# A minibinder against a bacterial lysozyme

The target was a bacterial lysozyme.

Target sequence: MKSFGSYSYELAMAFVKAEETLRLKAYKCPKGVWTIGWGHTGGVKEGDTCTKAQADAWIRSDLQSAQTALAKYINVSVSESQFIALLSLAYNLGAQGVVDKCPKMLRALNAKDYDGAAEEFLDVTNGGLAGLVARRRREADLMRKC

Starting binder sequence: DEEEDRENVEAALSIFRRFRRLARRSRAGRRLFEEFLDERVTFALLRRLYRATKGIEDDEELYRALRRLVRENRRRQQ

The predicted pose of the binder on its target:
Amino acid sequence: MKSFGSYSYELAMAFVKAEETLRLKAYKCPKGVWTIGWGHTGGVKEGDTCTKAQADAWIRSDLQSAQTALAKYINVSVSESQFIALLSLAYNLGAQGVVDKCPKMLRALNAKDYDGAAEEFLDVTNGGLAGLVARRRREADLMRKC
Amino acid sequence: DEEEDRENVEAALSIFRRFRRLARRSRAGRRLFEEFLDERVTFALLRRLYRATKGIEDDEELYRALRRLVRENRRRQQ
């Protein structure tokens, strides 16, 4: 186990790509946010397009930013699987989104209650959207692994 | 499907660790890891890689197997 900030973001790349869908044309996500690439939302507007290379650059940059921002709120060592789960959640919600929507998860995690933290993932489904329910379950499973 | 999702999670962890192992061993392994990270990765791809390389202990055999599968996947998606 290591500090959250000491892992390479590349550890999470394959999992996050598998959770996302590559889109080369901007689309509205279920929350009405303009989205492109591997789930990228920064500065995206209707009619935008990208290349696969741009999408890959964005996911790398976005994972690094999410890791740096979320690390400020994680005070315990985590396993590789827990790192992947936490970074996947932060990529999906934004690091501030995790702080705002998942305060119980962070408190449990920082108390080394990893099972309690895993349970708190299951409630972050934007009103029970089936795709998010399944995604949170996979992330919770990662939280429970070594 | 819960069984498939358990395998999806296991495959994701195992495959990253295998690529990282090869990347630490050689420049060729590092280039292969970078090729994989640039793929259009899906859980189906992760499961396929996991199943095909399960039990391979030799690094040279593992490198050849992963390289073949990554490059086959690229051709299918081009």

All structures and changes in binding described here were predicted by computation, and none was measured.

## Helices 2 and 3

The first variant carried L37R in helix 2 of the binder, where the leucine had rested against target E10 and M13 and made a backbone hydrogen bond to target K17. The modelled interaction got weaker, so the starting design remained the running best. Arginine kept the hydrogen bond and formed a salt bridge with target E10, but gave up the packing, for which an ion pair was apparently a poor exchange. Elsewhere, binder E2 met target R137, and binder R40 left target W38.

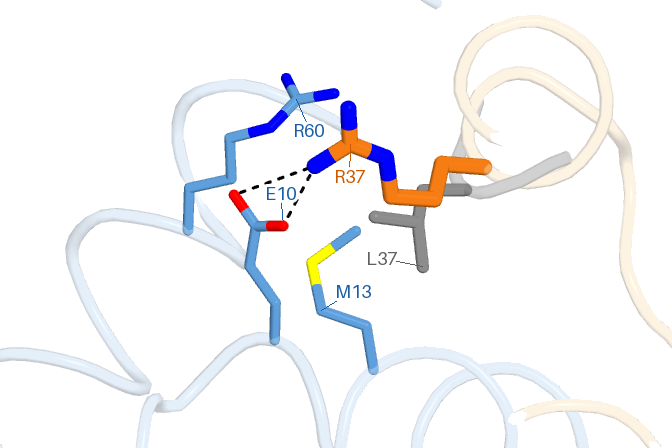
L37R beside target E10, M13 and R60, with the old side chain gray, the new one orange and target residues blue. In every panel, a dashed line is a polar contact in that particular model; the discussion ignores those that don't recur across predictions.

Next came D38E/F43L. Binder D38 had made a backbone hydrogen bond to target K52 and a salt bridge with target R60, close to the like charge of target D56. Binder F43 had nestled among target F15, A18, E19 and R138. The predicted loss was large, and the binder could no longer be placed reliably. Either mutation could have been responsible.

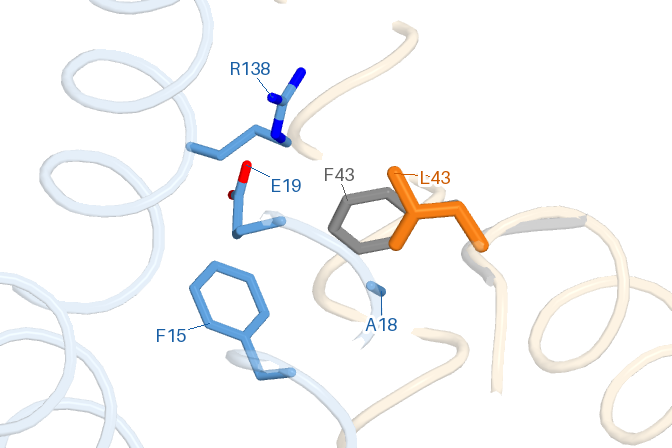
F43L laid onto the earlier design's pose, with target F15, A18, E19 and R138.

F43Y added only a hydroxyl to the ring that lay against target F15, A18, E19 and R138. This weakened the modelled interaction. Tyrosine hydrogen-bonded to target E19 but lost target F15, while binder L13 reached target K145 and binder R17 bonded to the backbone of target C146. Contact between the aromatic rings was probably worth more than these additions.

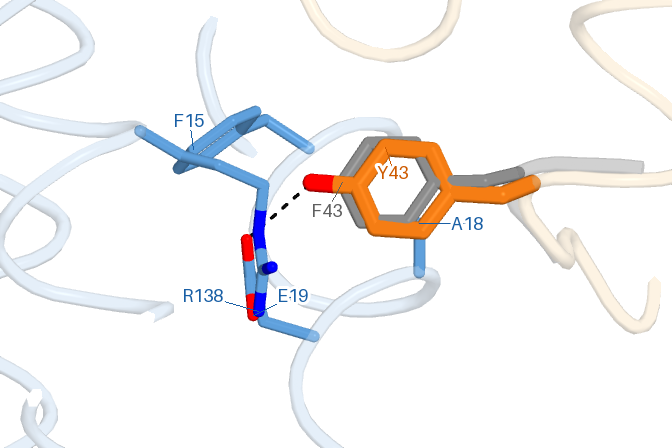
F43Y among target F15, A18, E19 and R138.

D38G removed the binder side chain that had paired with target R60 near target D56. A large predicted loss followed. The backbone hydrogen bond to target K52 survived, but the salt bridge disappeared, as did the one between binder E10 and target K145. The cost could have come from the missing ion pairs or from glycine itself, whose flexibility tends to loosen a helix.

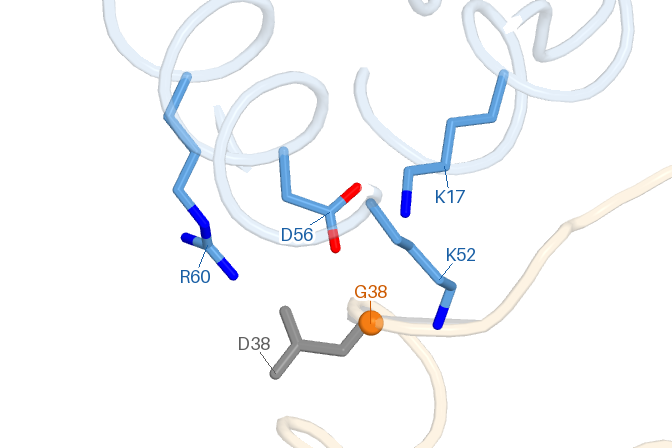
D38G near target K17, K52, D56 and R60.

## The loop and the helices around it

R17K/E39Q changed binder R17, which had formed a salt bridge with target E80, and binder E39, a loop residue with a backbone hydrogen bond to target K17. The modelled interaction became much weaker. Lysine found no lasting partner, and glutamine only grazed target W38. Binder E10, L37 and R40 also lost their contacts with target K145, E10 and L22, respectively. Although chemically mild, the pair seemed to disturb the seating of the whole binder.

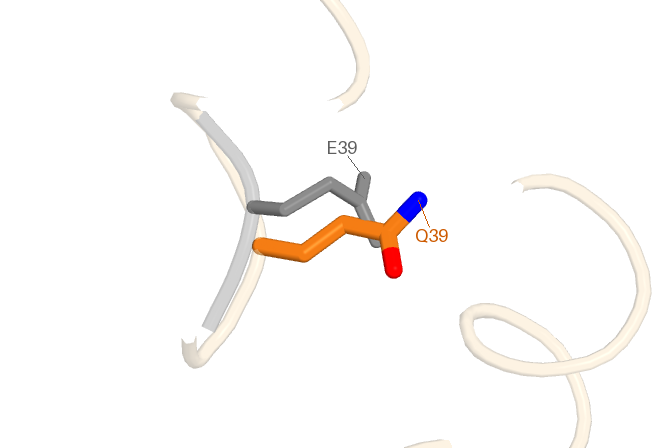
E39Q, with no target residue close enough to be drawn.

In V41E/F43L, the binder gave up a valine that had lain against target A14 and K17, along with the ring beside target F15 and A18. The result was a large predicted loss, with no dependable bound arrangement. A carboxylate may have been costly to bury against alanine, but its effect could not be separated from that of F43L.

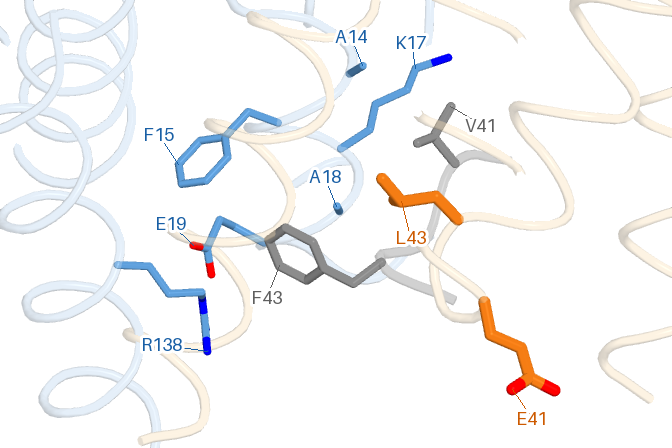
V41E/F43L laid onto the earlier design's pose, with target A14, F15, K17, A18, E19 and R138.

E10F/F43Y replaced the binder glutamate paired with target K145 and again altered the ring next to target F15. The modelled interaction weakened greatly. Binder F10 made no steady contact, while Y43 once more bonded to target E19 and lost target F15. Because F43Y alone had cost less, trading a salt bridge for an idle hydrophobic group probably added to the damage.

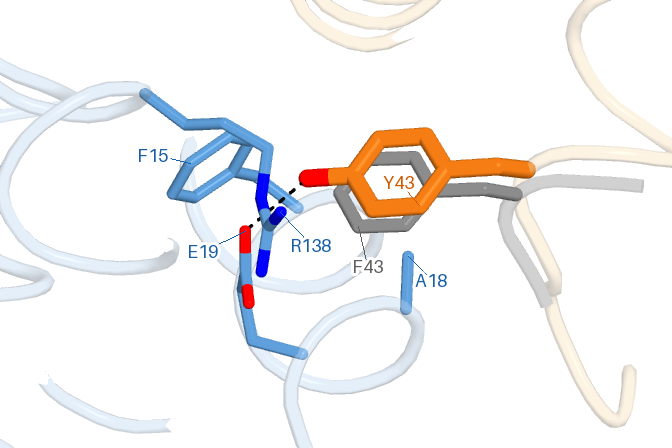
F43Y from E10F/F43Y, with target F15, A18, E19 and R138.

R40I/V41I changed neighbors in the binder loop, where R40 had leaned on target L22 and W38, and V41 on target A14 and K17. The modelled interaction got stronger, and this variant became the running best, on which subsequent variants were built. The isoleucines kept those contacts, binder I40 also reached target K52, and binder F16 gained target E80. Branched hydrocarbon side chains plausibly fitted this largely nonpolar surface more closely, although neither mutation was tested alone.

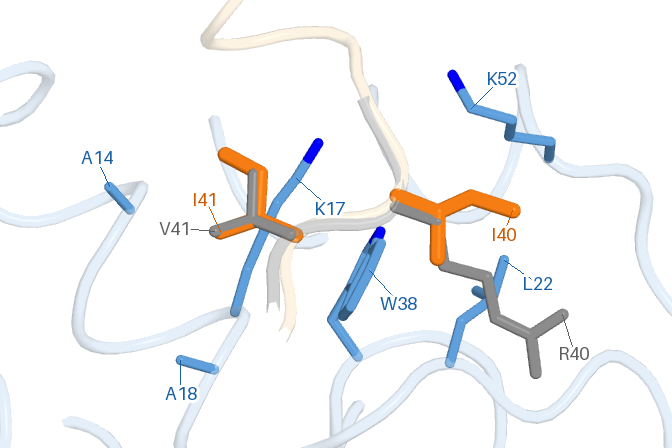
R40I/V41I against target A14, K17, A18, L22, W38 and K52.

D38E/F43L was then tried with the new loop, lengthening the binder aspartate paired with target R60 and removing the ring beside target F15. The predicted loss was again large, and no trustworthy complex emerged. The loop isoleucines evidently could not compensate for this pair.

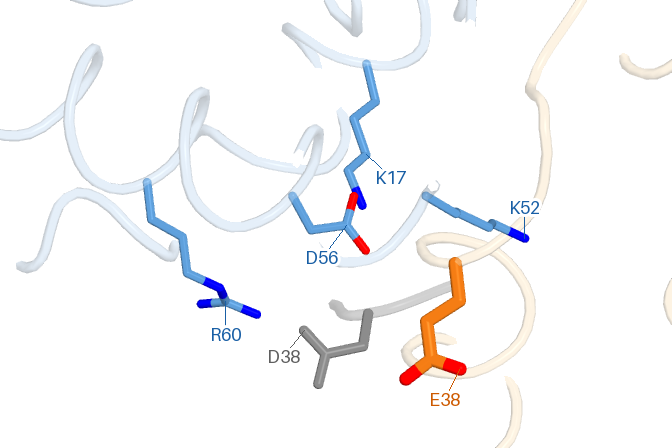
D38E near target K17, K52, D56 and R60.

L37W/I40L enlarged the binder leucine lying on target E10 and M13 and reshaped the isoleucine touching target L22, W38 and K52. The modelled interaction was far weaker. Tryptophan held target M13 and the backbone bond to target K17 but lost target E10, and leucine no longer reached target K52. Binder F16, D38 and E39 also lost their links to target E80, R60 and K17, respectively. These scattered losses suggested that shape mattered here as well as hydrophobicity.

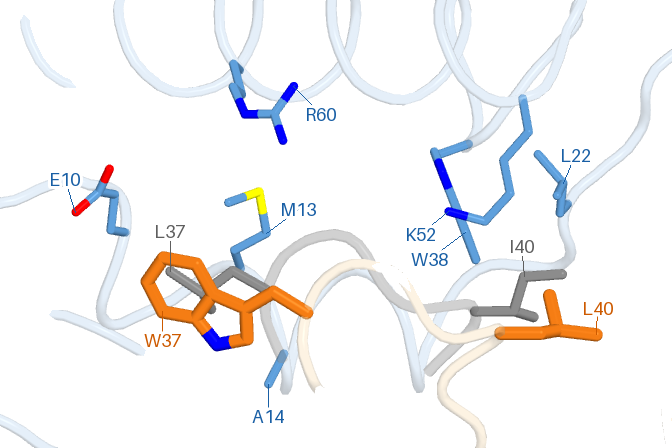
L37W/I40L with target E10, M13, A14, L22, W38, K52 and R60.

## The helical faces

A12I/F43Q enlarged a binder alanine that had only brushed target F15 and put an amide in place of the ring among target F15, A18, E19 and R138. It brought a large predicted loss and left the binder's position uncertain. Glutamine was probably a poor substitute for an aromatic ring, though crowding by the isoleucine could not be excluded.

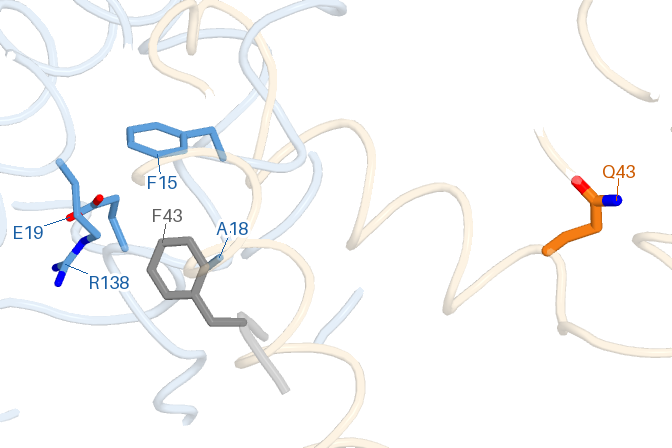
F43Q laid onto the earlier design's pose, with target F15, A18, E19 and R138.

R17L replaced a helix 1 arginine that, in the running best, made only glancing contact with target C146. The modelled interaction got weaker. Leucine had no persistent partner, so the contacts did little to explain the result. Attraction to target E80, the arginine's partner in the starting design, may still have mattered.

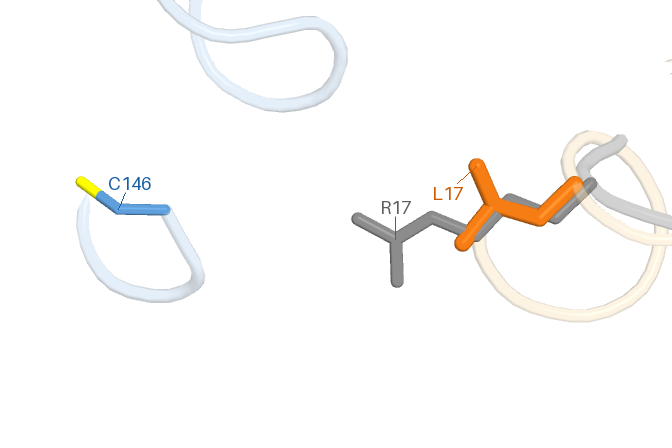
R17L near target C146.

I41V/F43L restored the binder's original valine at the site touching target A14 and K17, and replaced the ring beside target F15. The predicted loss was large, with no reliable placement of the binder. Since valine had supported a defined complex in the starting design, F43L was the likelier cause, although it was never isolated.

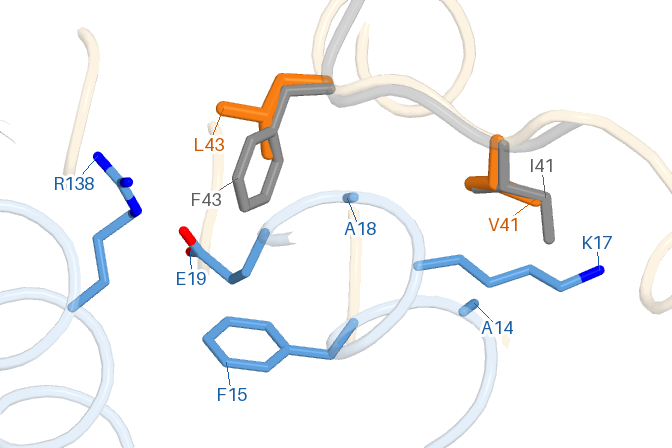
I41V/F43L with target A14, F15, K17, A18, E19 and R138.

V9I/F43A altered binder V9, which had sat against target R138, D141, L142 and K145, and binder F43, which also touched target R138. The modelled interaction became much weaker, and its geometry could not be settled. Alanine presumably left the ring's space empty, obscuring whatever the extra carbon at binder position 9 did.

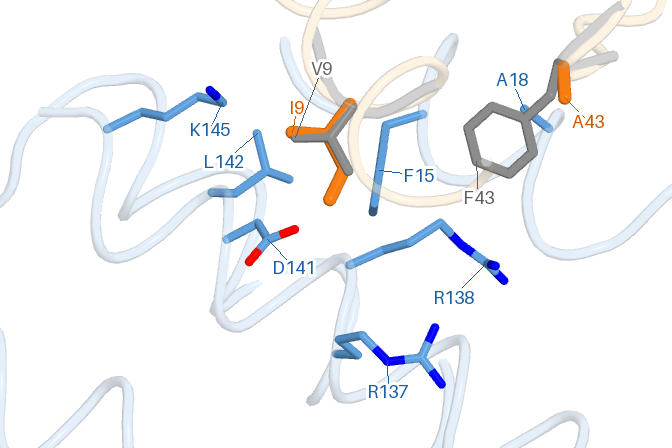
V9I/F43A laid onto the earlier design's pose, with target F15, A18, R137, R138, D141, L142 and K145.

F36A trimmed the helix 2 phenylalanine that had covered target A14. This single mutation produced a large predicted loss. Alanine made no steady contact with the target. The ring had probably shielded the small nonpolar residue from water, and it may also have supported the binder's own fold.

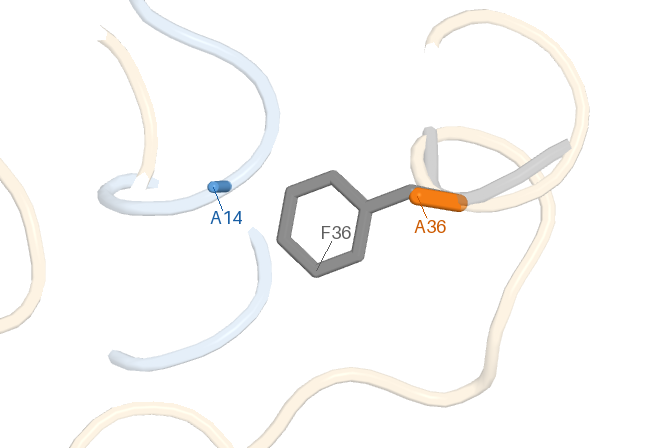
F36A opposite target A14.

F43S put a small polar side chain where the binder's ring had met target F15, A18, E19 and R138. The modelled interaction weakened sharply, and no convincing bound structure remained. With no accompanying mutation, the loss belonged to position 43, most likely because serine could not supply a broad nonpolar surface.

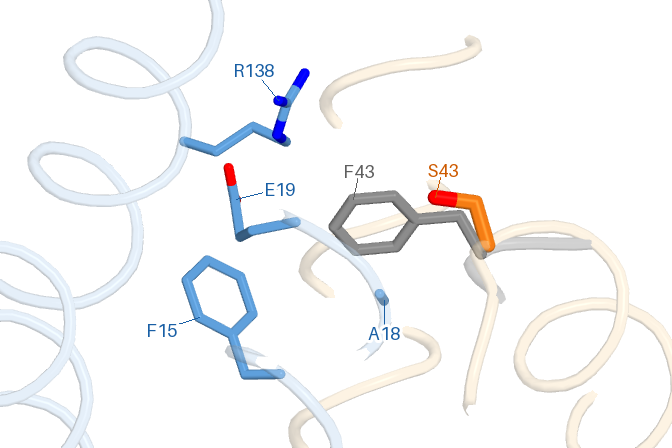
F43S laid onto the earlier design's pose, with target F15, A18, E19 and R138.

R6N/L46W changed residues at the margin of contact: binder R6 had skimmed target D141, and binder L46 had just reached target A14 and A18. A large predicted loss resulted. Asparagine stayed in faint contact with target D141, while tryptophan pressed on target A14. The contacts did not explain the loss, though the bulky indole may have been hard to accommodate.

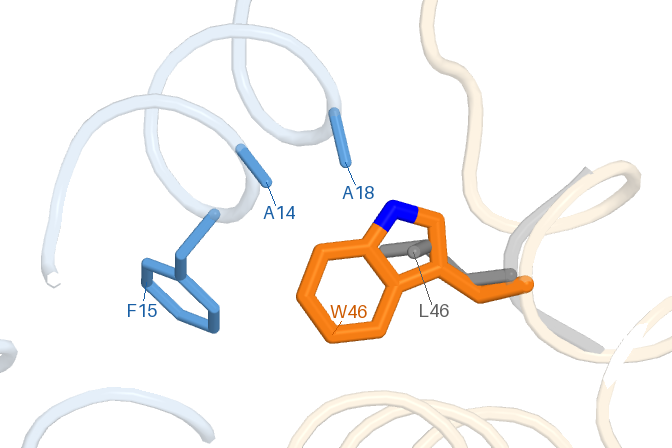
L46W beside target A14, F15 and A18.

F16I replaced the helix 1 ring that had rested on target L11, E80 and I84. There was a predicted gain, and the mutation joined R40I/V41I in the running best. Isoleucine retained target L11 and I84 and exchanged target E80 for A14. Its partners were now all nonpolar, which probably suited a compact aliphatic side chain.

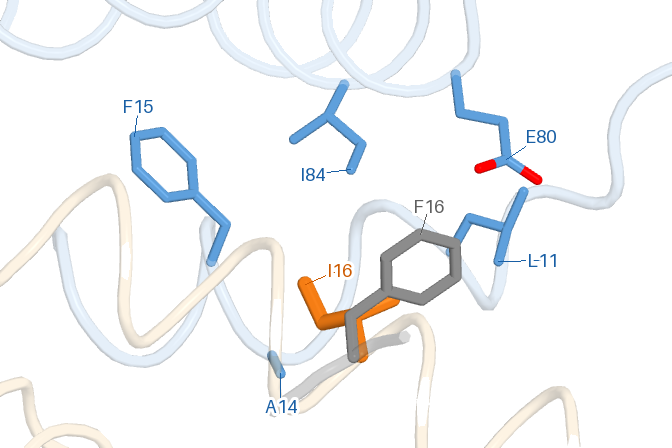
F16I among target L11, A14, F15, E80 and I84.

D1G/D38S changed the binder's first residue, which had no regular target contact, and the aspartate that paired with target R60 near target D56. The modelled interaction was essentially unchanged, and the mutations were not kept. Serine preserved the backbone hydrogen bond to target K52 while shedding both the salt bridge and the like-charge repulsion, effects that may have cancelled. This suggested that the earlier D38G loss owed more to glycine than to the missing charge, although the surrounding sequence differed.

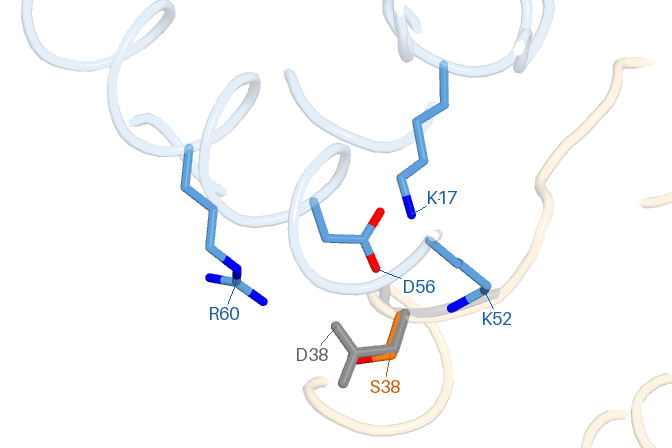
D38S near target K17, K52, D56 and R60.

## The whole interface

The best design overall carried F16I/R40I/V41I. It showed a large predicted gain over the starting design, and its interface was modelled with confidence.

Final binder sequence: DEEEDRENVEAALSIIRRFRRLARRSRAGRRLFEEFLDEIITFALLRRLYRATKGIEDDEELYRALRRLVRENRRRQQ

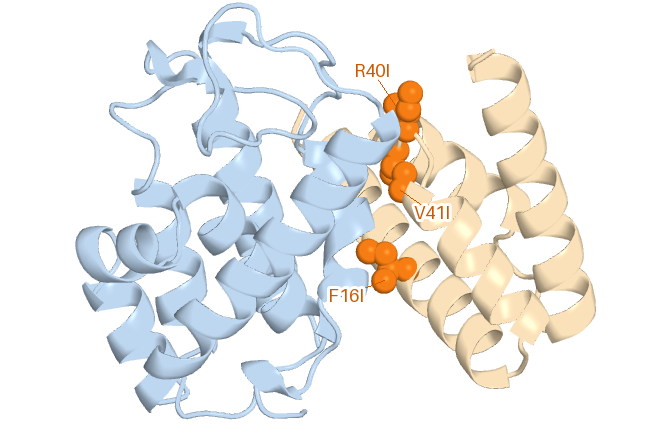
The final complex, with the target pale blue, the binder pale orange and the side chains changed by F16I/R40I/V41I as orange spheres.

Above all, the predictions favored phenylalanine at binder position 43, against target F15, A18, E19 and R138. Every variant that replaced it lost ground, and only those with tyrosine retained a well-defined complex. They also favored a close-fitting nonpolar surface nearby: binder F36 over target A14, binder L37 on target E10 and M13, and binder I16 against target L11, A14 and I84. In the loop, isoleucines at binder positions 40 and 41 were favored as a pair, the former on target L22, W38 and K52 and the latter on target A14 and K17.

Around this center, binder V9 and L13 covered target L142, and backbone hydrogen bonds tied binder positions 37 to 39 to target K17 and K52. Acidic binder D5 and E10 faced target R138 and K145, binder R17 and R20 faced target E80, and binder R30 faced target E10, though most of these pairs were not tested individually. The charge at binder position 38 appeared dispensable when serine took its place.

The predictions argued against glycine at binder position 38, arginine at 37, leucine at 17 and small side chains at 36 or 43. Tryptophan at binder position 37 or 46 and glutamate at 41 were also suspect, but had been tried only alongside other mutations. Overall, they favored keeping the aromatic anchors, fitting branched aliphatic side chains around them and preserving complementary charges at the edges.